# Side-chain chemistry of a minibinder against a bacterial phosphodiesterase

The site on this bacterial 3',5'-cyclic-nucleotide phosphodiesterase poses a mixed chemical problem. Loops rich in proline and aromatic residues lie beside a polar helix, and both carry acidic side chains, so a binder must cover nonpolar surface while accommodating charge.

Target sequence: MKLTVLGCSGGIGSGRHTTCLMVDDDVLIDVGTGVTTLDFDALRRIDHVFLTHAHLDHILGLPLLLDSVGEQRASPVIVHALPEVLAVLEKHLFNWQLWPDFREIPSPDAPWLRFEALQYGQACELGARRFESLPVNHVVPACGYRVAVPAGSLVFSGDTTRSEAFVAALNAIPDLRHLIIETSFENALADVARASRHHWPESLAADLAGLACAPEIWITHLKPGNETAIMDELRAALPQSRLAALAQGQVLEISA

Starting minibinder, 88 residues: RELTIKEQYYRASMLRGLAVFNRAVRRDPEVRAELGAEGADIARRVEAILALDPDDIDLDELAALYREFRSFRNRRPSLARLIRRHFQ

In silico complex, binder last:
């Protein structure tokens, strides 16, 4: 399986796009501004979306994706998320005030959108790929995702600060190859990071000290303008780790 | 009678889809060549309903025509690809 990074910034500006990860050609994990880099054929091929949480920088592209290609598709796009996240979308986005409810558009019997809840401990199987939600620690209902194929697993944390439950979940994965994990703020802004439940380099280092395996570690959600400072502090705190900044346009592969 | 907000969105969304199909039929000889008898009948009925004032359109009749169009298009992948050219 192949993961393409369409957006991985903690904000916008100067060509930066917010979180949107494409698995193969048919799945998105989060729908930030990175979705705007896809052409119509690529947008139309998206059958499934997995959302980590309902903050705007992770969901804003979803109604626009559906508006662009929904009529051209034979079947709805299926959005998978925690029940609490789907409830936020229904109440605050697809509520006939901010946006029409695409679960009823163009008509209820042929909608562009369906929701499917994915609780912790449940899995969604799409061909040879298994998607599982993972517990994280954020200010709103949120999860990370594991994508497992026979040759190995990739984990995306989504937004999180320190989480014993997340580290325990990683240690239960026997074949973890890639860990995509956020560090949004530098150490000097630890109080901001703590209040918003994001990582800073010291907090990530504290969690990774408990990690029993050695995946390749990819840092995402770097706040614009602070990327180099955050990465310098992470390398100083984690000198033994295989660690690099995730890059827009990057492709990660797990193949047999 | 007055349509609810939801019914207004249903009407607008279905008419938008039919309008793209109508434009494709009118402007594209390759689309016309792929219609067949079923497609030509749907195209005539679409043209007729789009000629009405939207407020005079019976929503149930629109929904039935839209459902026929969607079923027809979904059974014809080559035609669906030709119609997609006309979304821009």
């Amino acid at each position: 399986m192949k993961l393409t990074v369409l957006g991985c910034s903690g904000g916008i500006g100067s060509g930066r796009h917010t979180t949107c990860l494409m698995v193969d050609d048919d799945v998105l994990i989060d729908v930030g501004t990175g979705v705007t880099t896809l052409d119509f054929d690529a947008l139309r091929r998206i059958d499934h979306v997995f959302l980590t949480h309902a903050h705007l920088d992770h969901i804003l592209g979803l109604p626009l994706l559906l508006d662009s290609v929904g009529e051209q598709r034979a079947s709805p796009v299926i959005v998978h998320a925690l029940p609490e996240v789907l409830a936020v979308l229904e109440k605050h986005l697809f509520n006939w005030q901010l946006w029409p409810d695409f679960r009823e558009i163009p008509s209820p019997d042929a909608p562009w959108l369906r929701f499917e809840a994915l609780q912790y401990g449940q899995a969604c199987e799409l061909g040879a790929r298994r998607f599982e939600s993972l517990p994280v620690n954020h200010v709103v209902p949120a999860c990370g995702y594991r994508v497992a194929v026979p040759a190995g697993s990739l984990v995306f944390s989504g937004d999180t600060t320190r989480s014993e439950a997340f580290v325990a979940a990683l240690n239960a994965i026997p074949d973890l190859r890639h860990l995509i994990i956020e560090t949004s703020f530098e150490n000097a802004l630890a109080d901001v990071a703590r209040a918003s439940r994001h990582h800073w380099p010291e907090s990530l280092a504290a969690d990774l000290a408990g990690l029993a395996c050695a995946p390749e570690i990819w840092i995402t959600h770097l706040k614009p303008g602070n990327e180099t400072a955050i990465m310098d502090e992470l390398r100083a705190a984690l000198p033994q780790s295989r660690l690099a900044a995730l890059a827009q346009g990057q492709v990660l592969e797990i193949s047999a | 009678r007055e349509l609810t907000i939801k019914e207004q969105y249903y009407r607008a969304s279905m008419l938008r889809g039919l309008a793209v199909f109508n434009r494709a039929v009118r402007r594209d000889p390759e689309v016309r060549a792929e219609l067949g008898a079923e497609g030509a009948d749907i195209a005539r009925r679409v043209e007729a309903i789009l000629a009405l004032d939207p407020d005079d359109i019976d929503l149930d009749e629109l929904a039935a025509l839209y459902r026929e169009f969607r079923s027809f298009r979904n059974r014809r992948p080559s035609l669906a690809r030709l119609i997609r050219r006309h979304f821009q």

All structures here are modelled, and every effect on binding is a prediction rather than a measurement. Each variant is built on the baseline, the best design so far, and compared with it.

## 1. Lysine 6 to glutamate, arginine 84 to asparagine

Binder Lys6, in helix 1, rests against target Trp96 and forms a salt bridge with Glu104. Binder Arg84, in helix 5, touches target Gln72 and the like-charged Arg44. The mutations are predicted to render the binder less potent. No reliable binding pose emerges, so repulsion between the new glutamate and target Glu104 is only a plausible cause. The starting design remains the baseline.

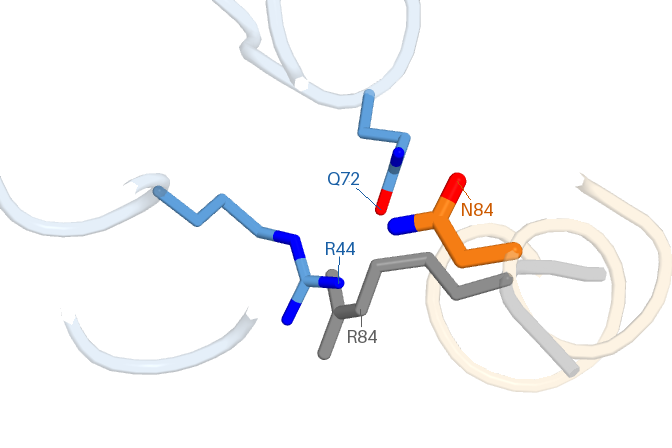
Arginine 84 to asparagine near target Arg44 and Gln72, with the old side chain gray, the new one orange and target residues blue. In every panel, a dashed line is a polar contact in that particular model; the description keeps to bonds found in a majority of the models.

## 2. Phenylalanine 87 to isoleucine

Binder Phe87, in the terminal loop, lies against target Glu71 and Gln72. The binder with isoleucine roughly matches the baseline in predicted affinity. Isoleucine keeps only the Gln72 contact, suggesting that the ring adds little. The mutation is not kept.

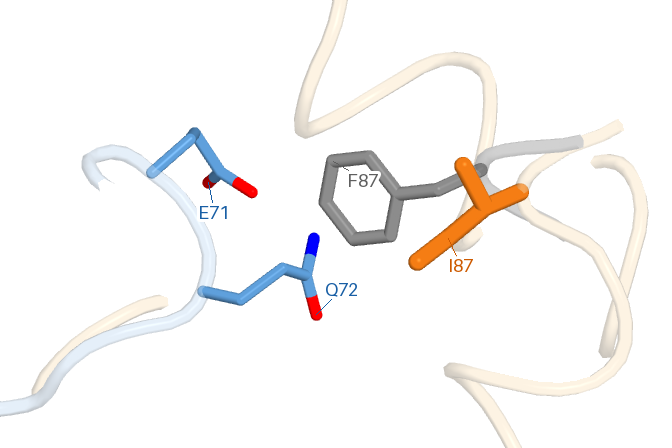
Phenylalanine 87 to isoleucine beside target Glu71 and Gln72.

## 3. Arginine 84 to asparagine

Binder Arg84, next to target Arg44 and Gln72, now changes alone. The predicted outcome is a gain of affinity. Asparagine hydrogen-bonds to the Gln72 backbone and probably relieves repulsion from Arg44, though polar contacts also shift elsewhere. This points to binder Glu6 as the liability in variant 1. Asn84 enters the baseline.

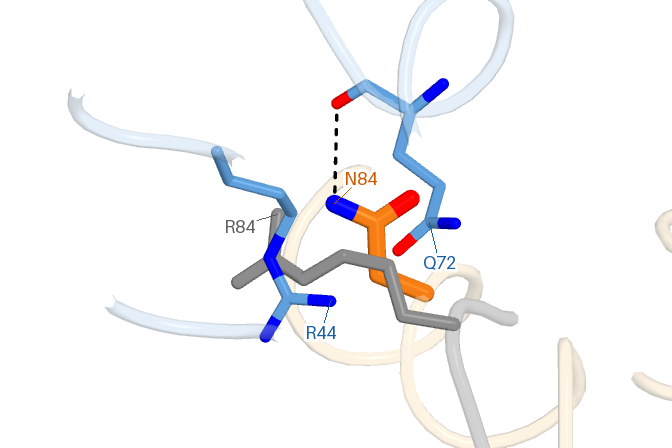
Arginine 84 to asparagine beside target Arg44 and Gln72.

## 4. Methionine 14 to glutamine, phenylalanine 69 to tyrosine

Binder Met14, in helix 1, grazes target Pro106, while binder Phe69, in helix 4, just reaches target Glu71. Computed affinity improves over the baseline. Gln14 hydrogen-bonds to the Pro106 backbone, Tyr69 stays peripheral, and binder Arg16 regains a salt bridge to target Asp67 lost in variant 3. The new hydrogen bond may explain the gain, but neither mutation is tested alone. Both carry forward.

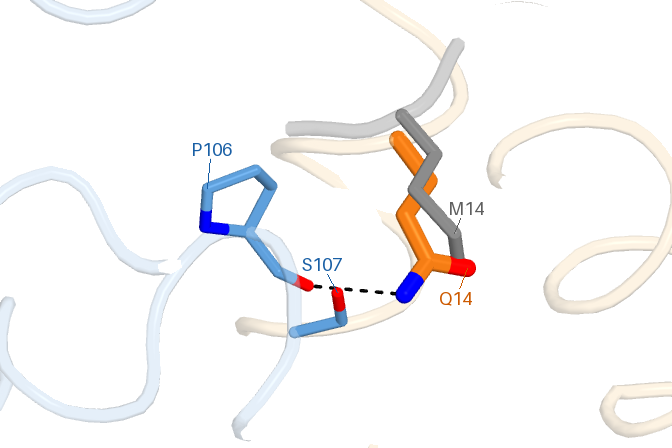
Methionine 14 to glutamine near target Pro106 and Ser107.

## 5. Isoleucine 5 to leucine, tyrosine 10 to leucine

In helix 1, binder Ile5 brushes target Trp96. Binder Tyr10 hydrogen-bonds to target Glu104 and lies along it, Ile105 and Pro108. The mutations render the binder neither more nor less potent in the model. Leu5 stays marginal and Leu10 retains only Ile105, so the tyrosine's hydrogen bond seems dispensable here. The baseline stands.

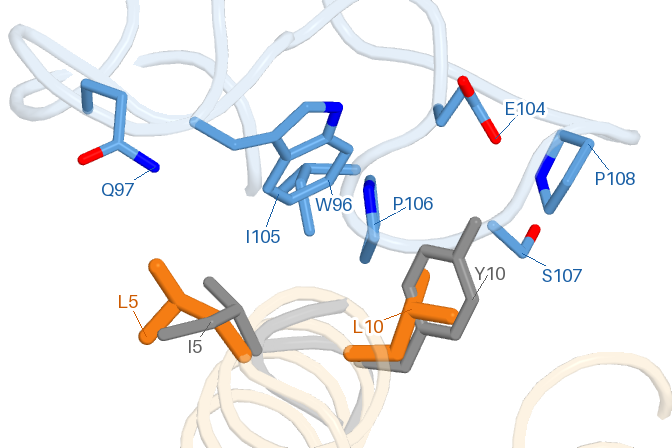
Tyrosine 10 to leucine and isoleucine 5 to leucine near target Trp96, Glu104, Ile105 and Pro108.

## 6. Tyrosine 9 to asparagine, tyrosine 10 to arginine

Binder Tyr9 covers target Trp96 and Pro100, while its neighbor Tyr10 meets target Glu104, Ile105 and Pro108. The binder with both mutations is predicted to underperform the baseline by a wide margin. Yet Asn9 keeps the same partners, and Arg10 forms a salt bridge with Glu104, so the contacts alone do not explain the drop. Lost nonpolar surface may matter. Neither mutation is kept.

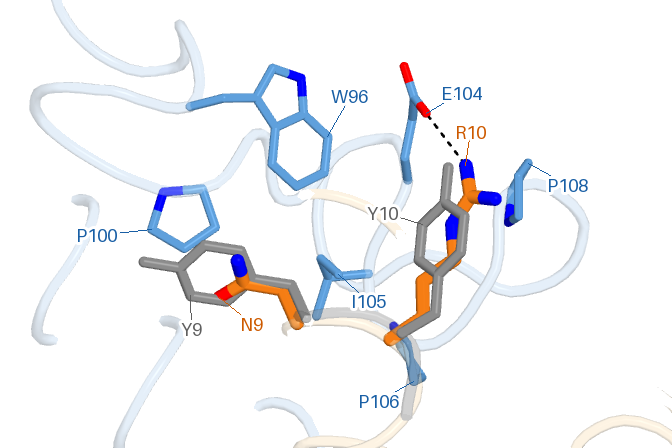
Tyrosine 10 to arginine and tyrosine 9 to asparagine near target Trp96, Pro100 and Glu104.

## 7. Glutamine 14 to glutamate

Binder Gln14 hydrogen-bonds to the backbone of target Pro106. The predicted outcome of this mutation is a large loss of affinity. Glutamate hardly reaches the proline. Although similar in shape to glutamine, it cannot donate a hydrogen bond to a carbonyl, and its charge probably suits this acidic loop poorly. Gln14 stays.

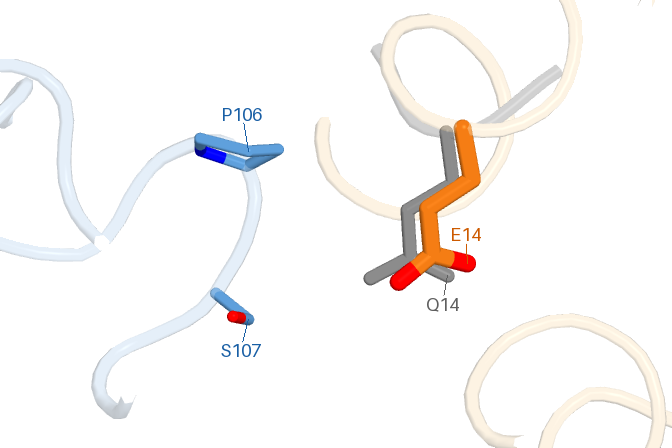
Glutamine 14 to glutamate near target Pro106 and Ser107.

## 8. Glutamine 14 to serine, arginine 73 to glutamate

Binder Gln14 bonds to the target backbone at Pro106, and binder Arg73, in helix 4, does so at Gln72. Computed affinity declines steeply from the baseline. The model cannot place this variant reliably. Serine may be too short to reach the loop, and glutamate may repel target Glu71, but their effects cannot be separated. Both are dropped.

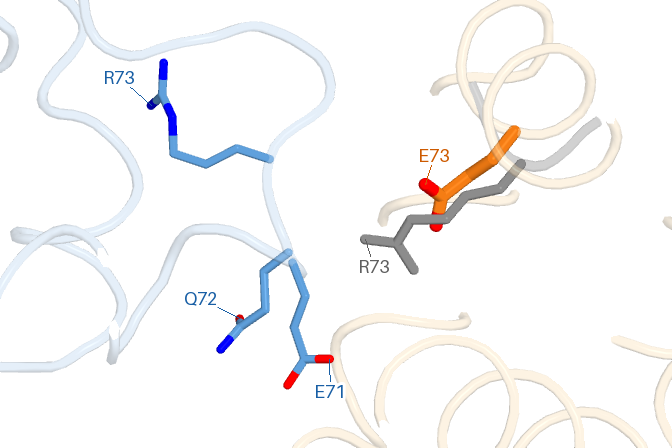
Binder arginine 73 to glutamate near target Glu71, Gln72 and Arg73.

## 9. Tyrosine 10 to arginine, asparagine 84 to tyrosine

Binder Tyr10 contacts target Glu104, Ile105 and Pro108, and binder Asn84 bonds to the target's Gln72 backbone. The pair is expected to render the binder far less potent. Arg10 again pairs with Glu104, while Tyr84 keeps the backbone bond and reaches target Arg44. Arg10 is common to this loss and that of variant 6, making it a suspect, though it is not isolated. The baseline is unchanged.

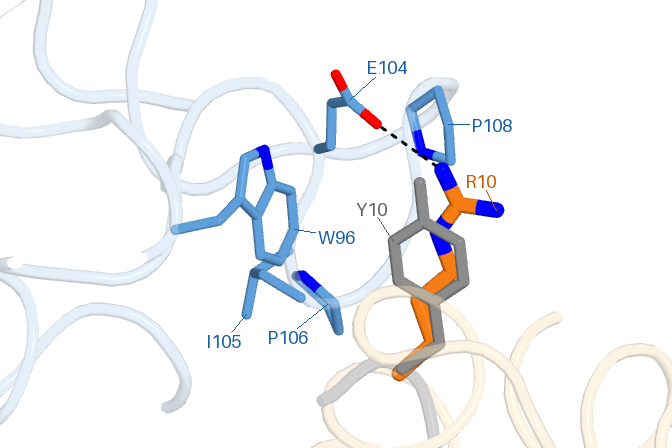
Tyrosine 10 to arginine near target Glu104, Ile105 and Pro108.

## 10. Serine 13 to tyrosine, arginine 73 to lysine

Binder Ser13, in helix 1, touches only target Pro106, and binder Arg73 bonds to the target's Gln72 backbone. The binder with these mutations is predicted to outbind the baseline. Tyr13 nestles among target Pro100, Phe102, Ile105, Pro106 and Trp112 and hydrogen-bonds to Asp67. Lys73 bonds to the target's Glu71 backbone. Filling a nonpolar pocket is a likely reason, although the gain belongs to the pair. Both join the baseline.

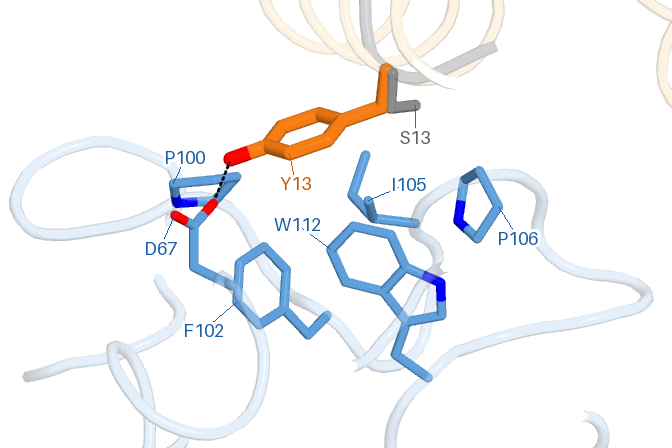
Serine 13 to tyrosine among target Asp67, Pro100, Phe102, Ile105, Pro106 and Trp112.

## 11. Lysine 6 to phenylalanine

Binder Lys6 lies against target Trp96 and pairs with Glu104. For this mutation, the predicted outcome is a large loss of affinity. Phenylalanine preserves the tryptophan contact but not the salt bridge. Together with variant 1, this suggests that the positive charge matters. Lys6 is retained.

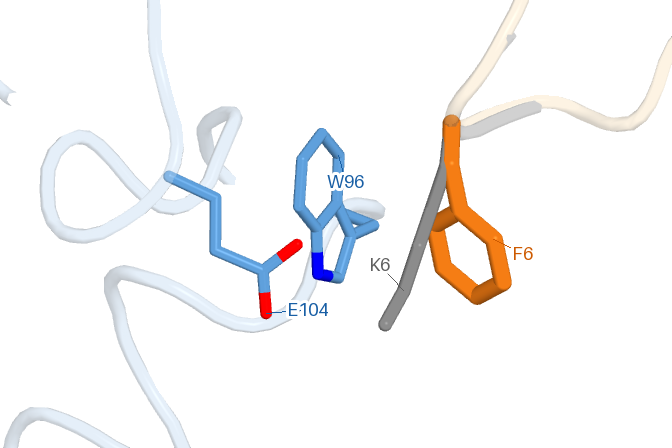
Lysine 6 to phenylalanine near target Trp96 and Glu104.

## 12. Alanine 37 to proline, phenylalanine 87 to serine

Binder Ala37, in helix 3, has no lasting contact with the target, while binder Phe87 meets target Glu71 and Gln72. Computed affinity shows no real departure from the baseline. Pro37 remains uninvolved and Ser87 still touches Gln72, again suggesting that position 87 is tolerant. Neither mutation carries forward.

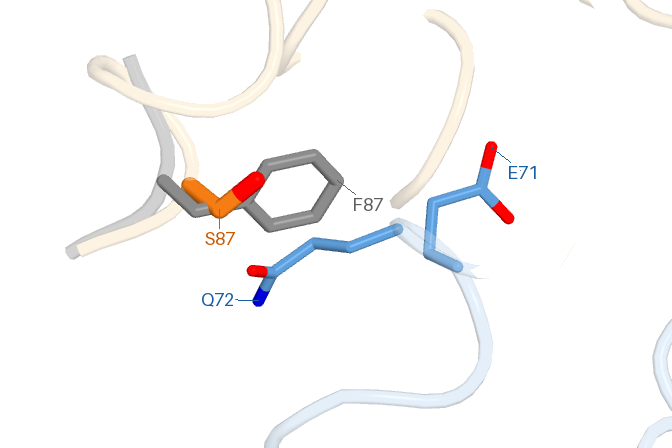
Phenylalanine 87 to serine beside target Glu71 and Gln72.

## 13. Tyrosine 9 to isoleucine, phenylalanine 87 to tyrosine

Binder Tyr9 sits on target Trp96 and Pro100, and binder Phe87 on target Glu71 and Gln72. The mutations are predicted to make the binder less potent. Both new residues keep those partners, but binder Tyr13 loses touch with Pro100. Given the tolerance at 87, the missing ring at 9 is the likelier cause. The baseline holds.

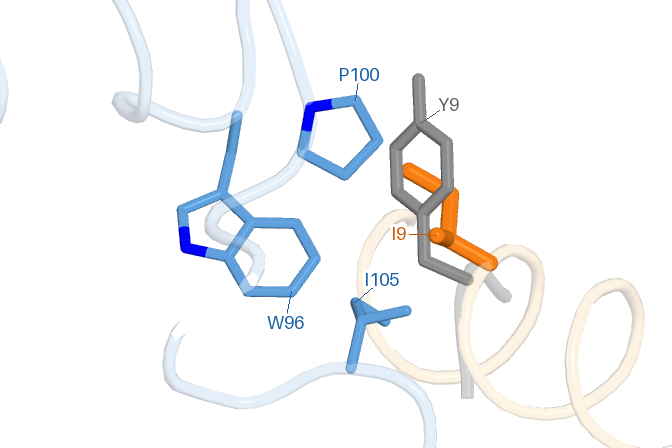
Tyrosine 9 to isoleucine near target Trp96, Pro100 and Ile105.

## 14. Isoleucine 5 to proline, asparagine 84 to tyrosine

Binder Ile5 skims target Trp96, and binder Asn84 bonds to the target's Gln72 backbone. The binder with this pair underperforms the baseline in predicted affinity. Pro5 makes no persistent contact, and Tyr84 leans on target Arg44 and Gln72 without the hydrogen bond. That lost bond, or proline disturbing helix 1, could be responsible. Both mutations are set aside.

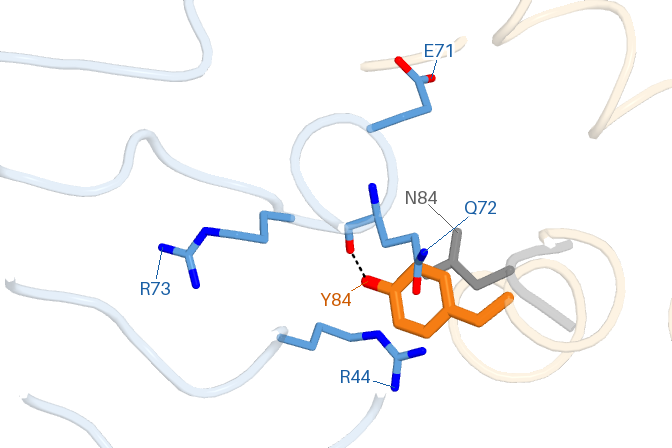
Asparagine 84 to tyrosine near target Arg44 and Gln72.

## 15. Tyrosine 13 to leucine, arginine 16 to lysine

Binder Tyr13 fills the nonpolar pocket and bonds to target Asp67, which binder Arg16, in helix 1, holds through a salt bridge and a backbone hydrogen bond. Computed affinity falls far below the baseline. Leu13 keeps target Ile105, Pro106 and Trp112 but loses Pro100, Phe102 and Asp67, and Lys16 finds no stable partner. An underfilled pocket and the release of Asp67 may both contribute. Neither mutation is kept.

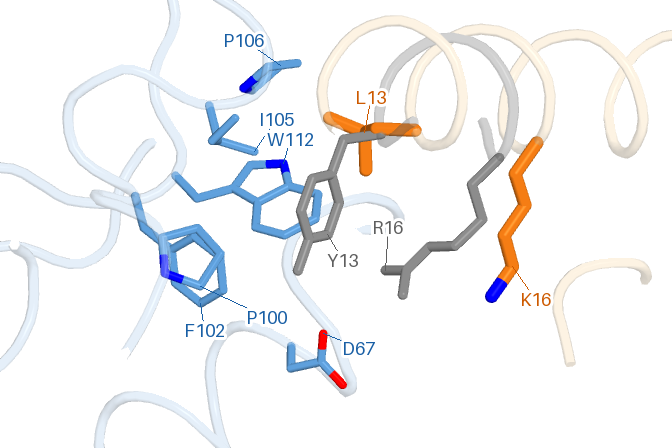
Tyrosine 13 to leucine and arginine 16 to lysine near target Asp67, Pro100, Phe102 and Trp112.

## The best design and what the target wants

The best design is variant 10: RELTIKEQYYRAYQLRGLAVFNRAVRRDPEVRAELGAEGADIARRVEAILALDPDDIDLDELAALYREYRSFKNRRPSLARLINRHFQ

It differs from the start by Tyr13, Gln14, Tyr69, Lys73 and Asn84. It is predicted to bind far better, and its interface is modelled with confidence.

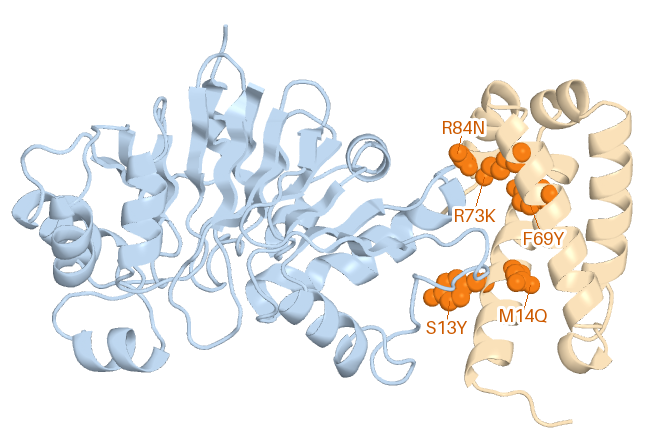
The final complex, with the target pale blue, the binder pale orange and side chains that differ from the start as orange spheres.

The predictions favor a binder whose helix 1 matches the target's mixed chemistry. That means a positive side chain at 6 for target Glu104, an aromatic ring at 9 over Trp96, and tyrosine or leucine at 10 against Ile105. Farther along, they favor tyrosine at 13 in the pocket, a hydrogen-bond donor such as glutamine at 14, and arginine at 16 for target Asp67.

In helix 4, binder Tyr66, Arg70 and Lys73 engage target Glu71, and binder Arg67 pairs with target Asp109, though of these positions only 73 is varied. A compact neutral amide is favored at binder position 84, while 87 appears permissive.

The predictions argue most directly against phenylalanine at 6, glutamate at 14 and arginine at 84. Paired mutations also cast doubt on glutamate at 6 or 73, arginine at 10, and smaller side chains at 9 or 13.